The target is a bacterial DUF433 domain-containing protein.

Target sequence: MTKSNPLFSRITIDTKVMLGKPTIRGMRITVEQILKSLSAGISQQDLLDEYPELEAEDFQAVFAYVAALVEEEQVFPIQVSA

Starting antibody Fv, numbered sequentially along each chain: VH: QVQLQESGPGLVKPSETLSLTCTVSGFLITGAQWHWVRQAPGKGLEWLGVIIDGDITEYNTPFTSRLTISVDTSKNQFSLKLSSVTAADTAVYYCARSLFTPLSHWGQGTLVTVSS VL: EIVLTQSPDFQSVTPKEKVTITCRASQSVGKHLHWYQQKPDQSPKLLIKHASKLESGIPSRFSGSGSGTDFTLTINSLEAEDAATYYCQQSKSYIWTFGQGTKLEIK

Predicted complex (target, then binder):
Amino acid sequence: MTKSNPLFSRITIDTKVMLGKPTIRGMRITVEQILKSLSAGISQQDLLDEYPELEAEDFQAVFAYVAALVEEEQVFPIQVSA
Amino acid sequence: QVQLQESGPGLVKPSETLSLTCTVSGFLITGAQWHWVRQAPGKGLEWLGVIIDGDITEYNTPFTSRLTISVDTSKNQFSLKLSSVTAADTAVYYCARSLFTPLSHWGQGTLVTVSS
Amino acid sequence: EIVLTQSPDFQSVTPKEKVTITCRASQSVGKHLHWYQQKPDQSPKLLIKHASKLESGIPSRFSGSGSGTDFTLTINSLEAEDAATYYCQQSKSYIWTFGQGTKLEIK
């Protein structure tokens, strides 16, 4: 079974939601939006305060999902071009 | 902190394209959802549309054939183009930001008048 | 399209009174209903998010309640500065909509 981690159930893919991008529990919030917000310096707590339907475990699910993607793909050397 | 400012022509001729730019400071444009809202003189607020992740757009139904919202990440700006305007498009145009909550940050608004 | 109908359209009120404004959605929006205040010649300002959550910096005399289709904004002990137009807005649908607005004036 591909879902031994219960956190993965928090990541949803539905072609009718956000163009089929990975989302959080069927909400109109993408994994990409979470990661881009964090990389722009917005804290996890700030995101939780801004959207009360988010839960701390949703962030754990995002990180576990991305870690799994990186683990399964060949990681290219650090790109030095745009 | 996060600031939004609309810019563009205040007067547009009928049948032409209304074009506005929102300049964002204090936040990278790639990290949020960016909206346009308008308000005709003496009327209520009308949501026009949003751009998410730089490429997902949702437009209010009356505008689906005339409205384009786009992002320029190099300038930290997003833009509105509304084609084939009429006097009914005369309004104050606001740009606004949401993270996942509703519109927490608004520009000051810019009046666009559609007149011959 | 989810239509939001506010009531009343207009209300003239005395300072220190309790004011209640309602918003009714044409279909359930859960808790995805938000309230804005717009003073003359100003941009809208977010007051209440997710039906009942007070936005940072908003006075505690403002409160919101409701879920599904019926929502209420309450101003507990109105102040003169609260003269404004108030809008509800839903974010449940991909297409966001505003109510028609409720204008409060001070007697």
């Amino acid at each position: 079974m591909t879902k031994s981690n219960p956190l993965f159930s928090r990541i949803t893919i539905d072609t009718k939601v956000m163009l089929g991008k990975p989302t959080i529990r069927g909400m109109r919030i993408t994994v990409e939006q979470i990661l881009k917000s964090l990389s722009a310096g917005i804290s996890q707590q700030d995101l939780l305060d801004e959207y009360p339907e988010l839960e701390a475990e949703d962030f754990q699910a995002v990180f576990a999902y991305v870690a799994a993607l990186v683990e399964e793909e060949q990681v290219f050397p650090i790109q030095v071009s745009a | 902190q996060v600031q939004l400012q609309e810019s563009g022509p205040g007067l547009v001729k009928p049948s032409e394209t209304l074009s506005l730019t929102c300049t964002v400071s204090g936040f990278l444009i790639t990290g949020a959802q960016w909206h346009w809202v308008r308000q005709a003189p003496g009327k209520g607020l009308e949501w026009l549309g949003v751009i998410i992740d730089g490429d997902i757009t949702e437009y209010n139904t009356p505008f689906t054939s005339r409205l384009t919202i786009s992002v320029d990440t190099s300038k930290n700006q997003f833009s509105l183009k509304l084609s084939s305007v009429t006097a009914a498009d005369t309004a104050v145009y606001y740009c606004a930001r949401s993270l996942f909550t509703p519109l927490s940050h608004w520009g000051q608004g810019t009046l666009v008048t559609v007149s011959s | 399209e989810i239509v939001l109908t506010q009531s009343p359209d207009f209300q003239s009120v005395t300072p220190k009174e309790k004011v209640t404004i309602t918003c009714r959605a044409s279909q359930s929006v859960g808790k995805h209903l938000h309230w804005y205040q717009q003073k003359p010649d100003q941009s809208p300002k977010l007051l209440i998010k997710h039906a009942s959550k007070l936005e940072s910096g908003i006075p505690s005399r403002f409160s919101g309640s409701g879920s599904g289709t019926d929502f209420t904004l309450t101003i507990n002990s109105l102040e003169a500065e609260d003269a404004a137009t108030y809008y509800c807005q839903q974010s449940k649908s991909y297409i966001w909509t505003f109510g028609q607005g409720t204008k409060l004036e001070i007697k």

Nothing here was measured: all structures and effects on binding are a model's predictions.

## Heavy-chain Asp53 to arginine

The starting design was the first template, the best sequence so far on which mutants were built. With arginine in place of heavy-chain Asp53, predicted engagement of the target waned. The aspartate had formed a salt bridge with target Lys21 and a hydrogen bond to Thr30, despite lying against the target's like-charged Glu32. Arginine could not be placed reliably, but a positive charge beside Lys21 probably cost more than any attraction to Glu32 repaid.

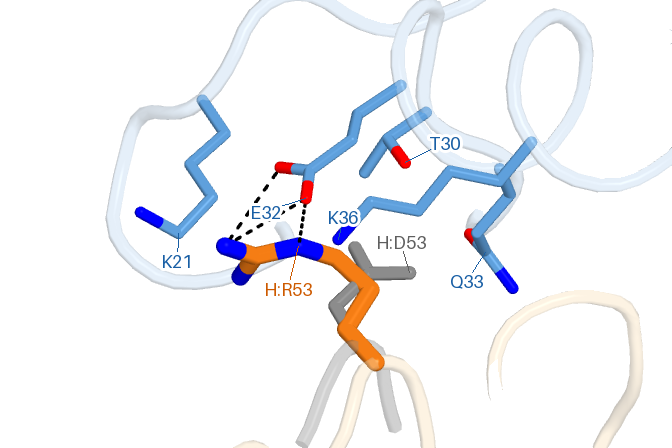
Arginine (orange) in place of heavy-chain Asp53 (gray), with target Lys21, Thr30 and Glu32 in blue. Here and below, any dashes link polar atoms that lie close in one sampled model; the text counts only contacts that most of the models share.

## Heavy-chain Asp53 to tyrosine

Carrying tyrosine in place of heavy-chain Asp53, the binder formed a far weaker predicted interaction than the template did. Its geometry was uncertain. Like arginine, tyrosine is larger than aspartate and cannot form a salt bridge with target Lys21, suggesting that this CDR-H2 site prefers a short acid.

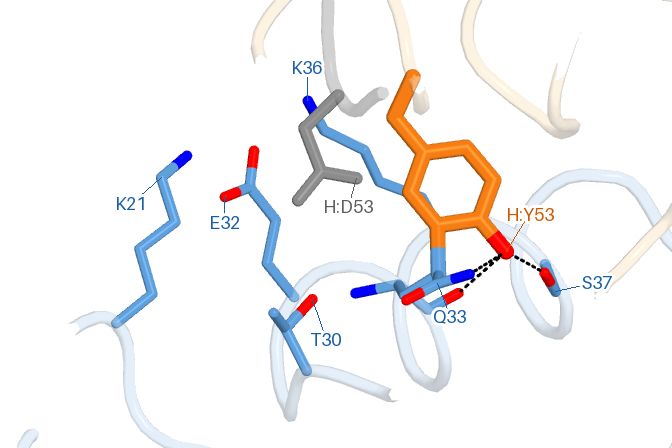
Tyrosine in place of heavy-chain Asp53, with target Lys21, Thr30 and Glu32.

## Heavy-chain Gly31 to aspartate

All told, the mutant with aspartate in place of heavy-chain Gly31 was predicted to bind far more weakly. This CDR-H1 glycine had hydrogen-bonded to target Ser37 through its backbone. The model settled on no clear arrangement for the mutant, though such a close approach to a helix plausibly leaves little room for a charged side chain.

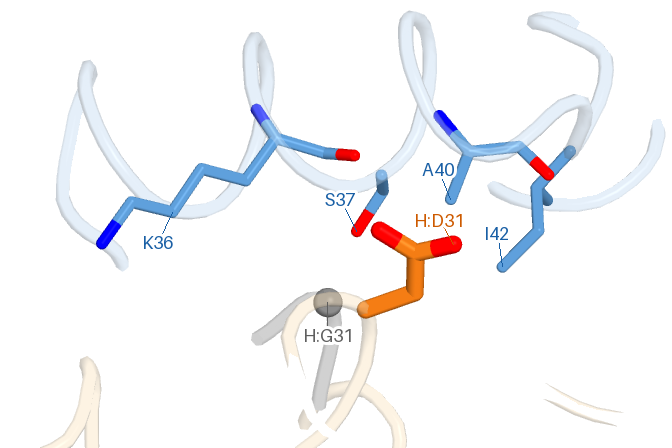
Aspartate in place of heavy-chain Gly31, overlaid on the template's pose, with target Lys36, Ser37 and Ala40.

## Heavy-chain Phe100 to asparagine

Modelled engagement fell sharply with asparagine in place of heavy-chain Phe100. From CDR-H3, the phenyl ring had nestled among target Ile29, Gln33, Ile34, Leu47, Tyr51 and Leu54. Asparagine's position was unresolved, but a small polar amide would presumably fill this largely hydrophobic pocket poorly.

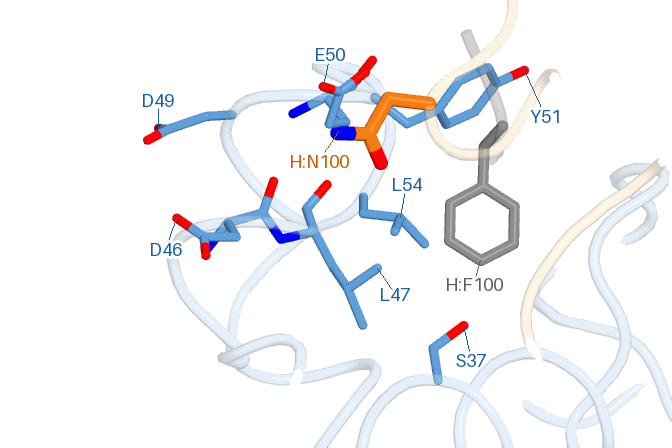
Asparagine in place of heavy-chain Phe100, overlaid on the template's pose, with target Leu47, Tyr51 and Leu54.

## Heavy-chain Gln33 to tyrosine

With tyrosine in place of heavy-chain Gln33, the computed interaction was weaker than the template's. The CDR-H1 glutamine had only grazed the target's own Gln33, and the tyrosine had no dependable placement, so the contacts did not explain the loss.

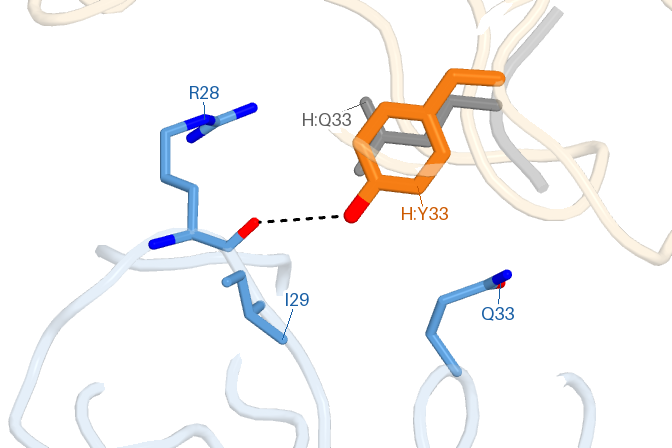
Tyrosine in place of heavy-chain Gln33, with target Arg28, Ile29 and Gln33.

## Light-chain His32 to arginine

Overall, the mutant with arginine in place of light-chain His32 was predicted to bind about as well as the template, which stayed unchanged. The CDR-L1 histidine had rested against target Tyr51 and hydrogen-bonded to Glu53. Arginine kept that packing, added a hydrogen bond to Tyr51 and made a salt bridge with Glu53. The cost of ordering and desolvating a long, charged side chain may have offset these additions.

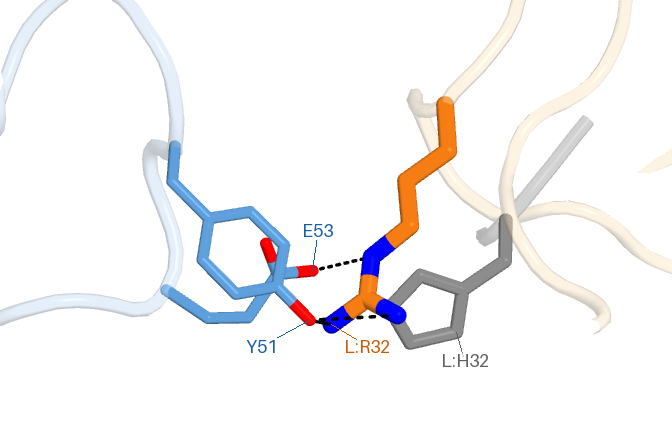
Arginine in place of light-chain His32, with target Tyr51 and Glu53.

## Light-chain Tyr94 to proline

Predicted engagement intensified with proline in place of light-chain Tyr94, and this mutant became the template. Both residues leaned on target Arg28, so the contacts alone did not account for the gain. Proline restricts backbone motion and may have steadied CDR-L3 in a suitable shape.

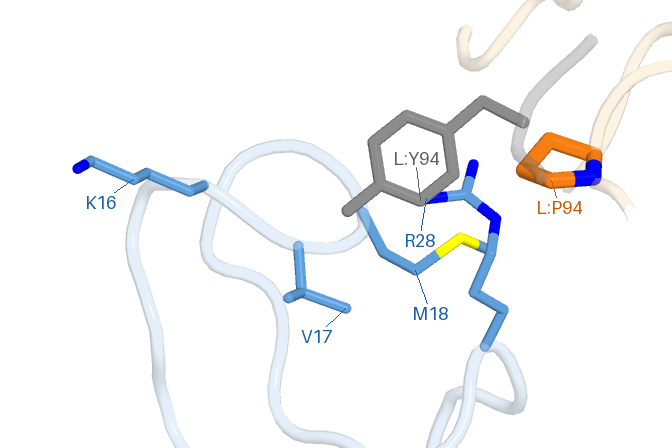
Proline in place of light-chain Tyr94, with target Met18 and Arg28.

## Heavy-chain Thr30 to serine and Glu58 to phenylalanine

Carrying serine in place of heavy-chain Thr30 and phenylalanine in place of heavy-chain Glu58, the binder formed a stronger predicted interaction than the template. Both replacements were carried forward.

Serine, like threonine, only brushed target Lys36. The larger change was in CDR-H2, where position 58 traded a salt bridge with target Arg28 for packing against Met18. Covering a methionine with an aromatic ring can be worth more than an exposed ion pair, which makes it a plausible explanation, but neither replacement was tested alone.

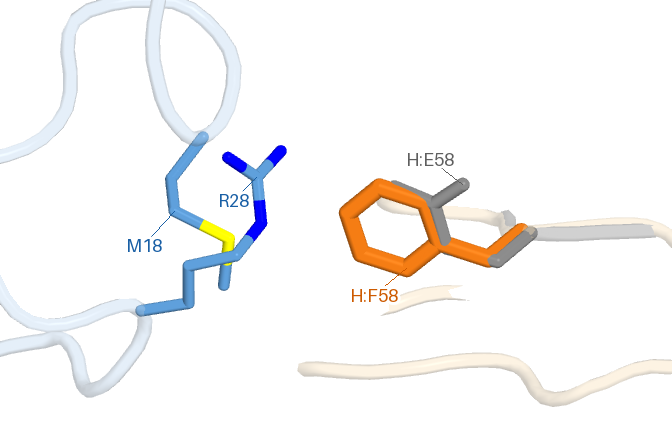
Phenylalanine in place of heavy-chain Glu58, with target Met18 and Arg28.

## Light-chain His32 to arginine, revisited

On the updated template, the mutant with arginine in place of light-chain His32 was expected to bind more weakly and was not kept. Arginine again added a hydrogen bond to target Tyr51 and a salt bridge with Glu53. This time, however, light-chain His50 lost its packing against target Glu50. That disturbance may explain why a previously neutral replacement became costly.

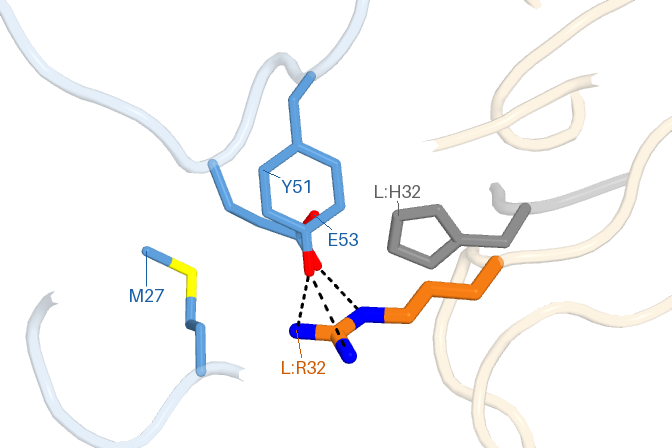
Arginine in place of light-chain His32, with target Met27, Tyr51 and Glu53.

## Heavy-chain Phe58 to aspartate and light-chain Pro94 to tyrosine

Computed engagement waned with aspartate in place of heavy-chain Phe58 and tyrosine in place of light-chain Pro94. Aspartate restored a salt bridge with target Arg28 at the expense of packing on Met18, while tyrosine lay against Arg28 as proline had. The result fitted the earlier preference for the phenylalanine and proline design, without separating their contributions.

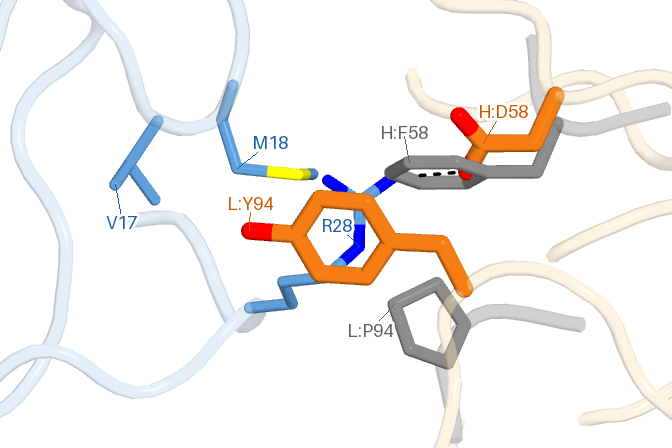
Aspartate in place of heavy-chain Phe58 and tyrosine in place of light-chain Pro94, with target Met18 and Arg28.

## Heavy-chain Ser30 to threonine and Gln33 to aspartate

With threonine in place of heavy-chain Ser30 and aspartate in place of heavy-chain Gln33, the modelled interaction was far weaker than the template's. The old residues had made only glancing contact with target Lys36 and Gln33, respectively, and no trustworthy structure emerged to explain the drop. Since earlier templates had accommodated threonine, suspicion falls on the aspartate, although it was not isolated.

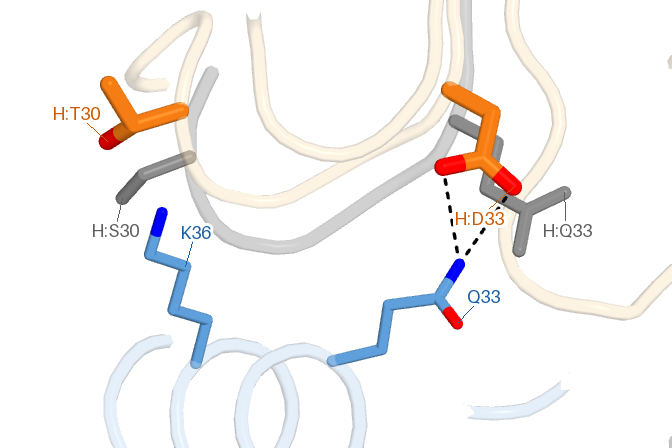
Threonine and aspartate in place of heavy-chain Ser30 and Gln33, with target Gln33 and Lys36.

## Heavy-chain Phe27 to leucine and Phe100 to isoleucine

All told, the mutant with leucine in place of heavy-chain Phe27 and isoleucine in place of heavy-chain Phe100 was predicted to bind far more weakly. Phe27 had covered target Ala40 and Ile42, while Phe100 occupied the pocket around target Ile34, Leu47 and Tyr51. The new contacts were uncertain. Both replacements were still hydrophobic, so ring size or shape probably mattered at one or both sites.

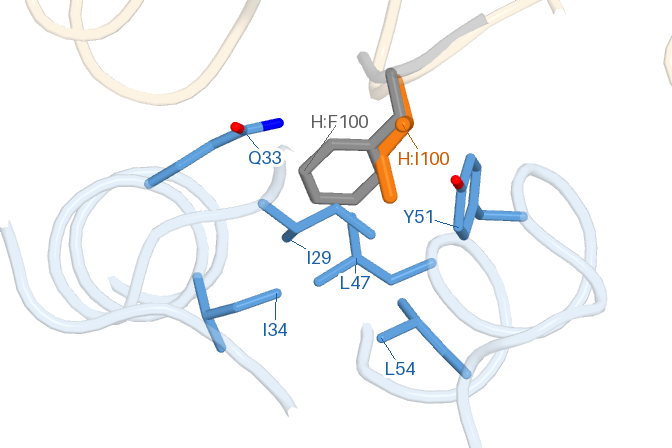
Isoleucine in place of heavy-chain Phe100, with target Ile29, Ile34, Leu47 and Tyr51.

## Heavy-chain Gly31 to threonine and Ile56 to valine

Predicted engagement declined with threonine in place of heavy-chain Gly31 and valine in place of heavy-chain Ile56. Threonine pressed against target Lys36 and Ser37 but lacked glycine's backbone hydrogen bond to Ser37. Valine retained isoleucine's contacts with target Met18, Leu19 and Lys21.

Elsewhere in the heavy chain, Phe100 gained contact with target Leu54, while Phe27 lost target Ala40 and Leu99 lost target Leu47. Added bulk at position 31 may have shifted the fit, though the smaller valine could also have contributed.

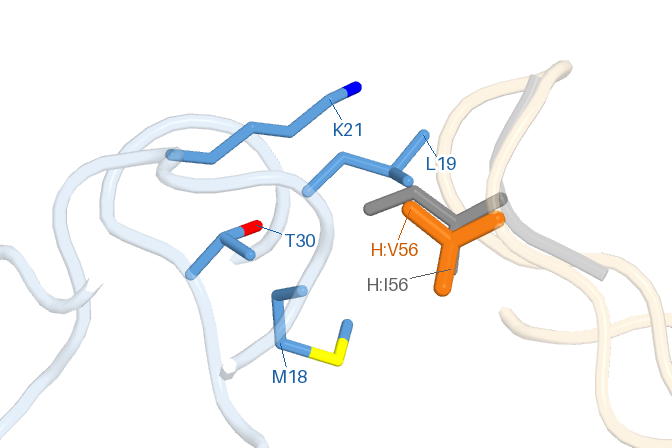
Valine in place of heavy-chain Ile56, with target Met18, Leu19 and Lys21.

## Heavy-chain Leu28 to serine and Gln33 to tyrosine

Carrying serine in place of heavy-chain Leu28 and tyrosine in place of heavy-chain Gln33, the binder formed a far weaker computed interaction than the template. Leucine had sat against target Ala40, and glutamine had skimmed target Gln33. Neither new residue could be located with confidence. Tyrosine alone had already been unfavorable on the starting design, and losing leucine's nonpolar contact may have compounded that.

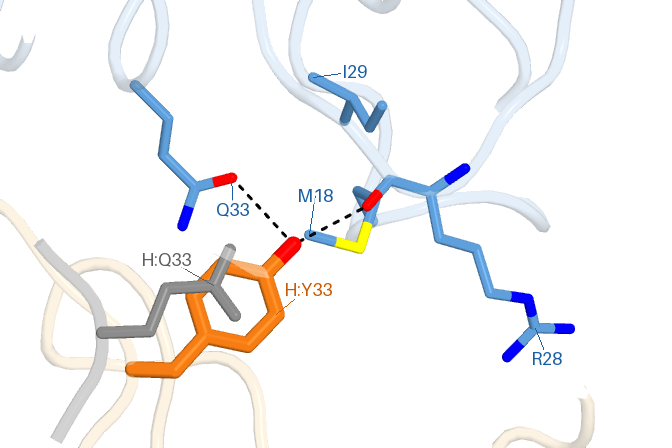
Tyrosine in place of heavy-chain Gln33, with target Met18, Arg28, Ile29 and Gln33.

## Heavy-chain Ile56 to asparagine

The mutant with asparagine in place of heavy-chain Ile56 was expected to bind far more weakly. Isoleucine had fitted against Met18, Leu19 and Lys21 in a target loop. The mutant's binding mode was unclear, but asparagine is similar in size and much more polar, which points to a need for hydrophobic surface here.

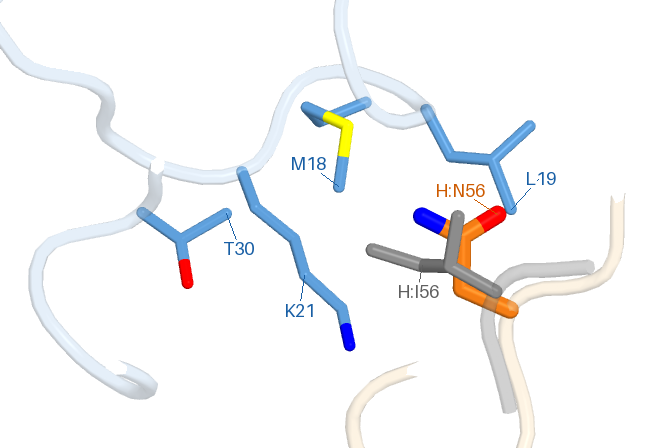
Asparagine in place of heavy-chain Ile56, with target Met18, Leu19 and Lys21.

## Heavy-chain Pro102 to serine

Modelled engagement intensified with serine in place of heavy-chain Pro102, and the replacement was kept. Proline had scarcely reached target Glu50, whereas serine hydrogen-bonded to it through both backbone and side chain. Its CDR-H3 neighbors joined in, with Phe100 gaining packing against Glu50 and Thr101 a hydrogen bond to it. Serine offers a backbone NH and a hydroxyl, both absent from proline, and these donors probably suited the target's carboxylate.

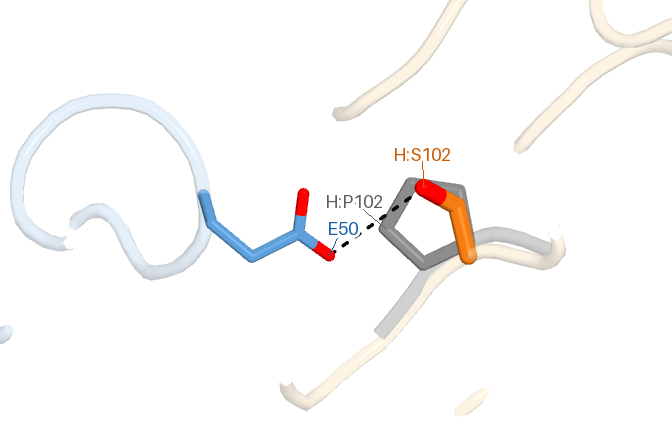
Serine in place of heavy-chain Pro102, with target Glu50.

## What the target wants from a binder

The best design overall combined heavy-chain Ser30, Phe58 and Ser102 with light-chain Pro94. It was predicted to bind far better than the starting design, and its interface was modelled with confidence.

Final sequence: VH: QVQLQESGPGLVKPSETLSLTCTVSGFLISGAQWHWVRQAPGKGLEWLGVIIDGDITFYNTPFTSRLTISVDTSKNQFSLKLSSVTAADTAVYYCARSLFTSLSHWGQGTLVTVSS VL: EIVLTQSPDFQSVTPKEKVTITCRASQSVGKHLHWYQQKPDQSPKLLIKHASKLESGIPSRFSGSGSGTDFTLTINSLEAEDAATYYCQQSKSPIWTFGQGTKLEIK

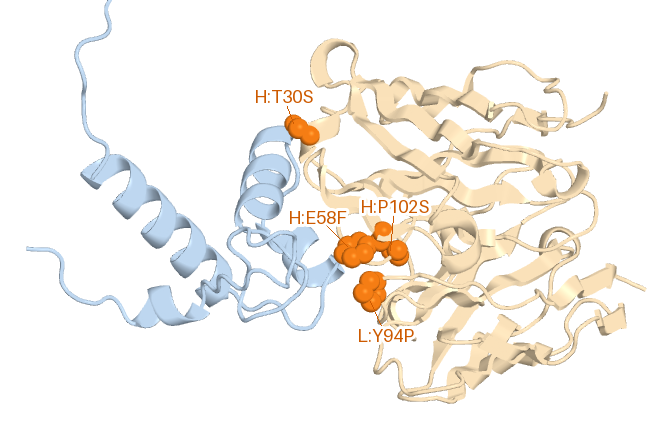
The whole final complex, with the target in pale blue, the binder in pale orange and side chains that differ from the start as orange spheres.

The predictions favor hydrophobic anchors on the heavy chain. Position 100 suits an aromatic ring in the pocket lined by target Ile29, Ile34, Leu47 and Tyr51, with heavy-chain Phe27 and Leu99 covering target Ile42. Around target Met18, they favor isoleucine at heavy-chain position 56 and probably phenylalanine at 58.

The preferred polar contacts are specific. A short acid at heavy-chain position 53 joins heavy-chain Asp55 in pairing with target Lys21, and hydrogen-bond donors at heavy-chain positions 101 and 102 meet target Glu50. On the light chain, the models favor proline at 94 against target Arg28 and histidine at 32 beside target Tyr51 and Glu53.

The predictions argue against polar replacements for the anchors and against bulky or positive residues at heavy-chain position 53. They also favor leaving heavy-chain Gly31 and Gln33 alone, since every mutant that altered either fared worse. Finally, an extra salt bridge is not reason enough for a replacement: none of the mutants that added one to target Glu53 or Arg28 improved predicted binding.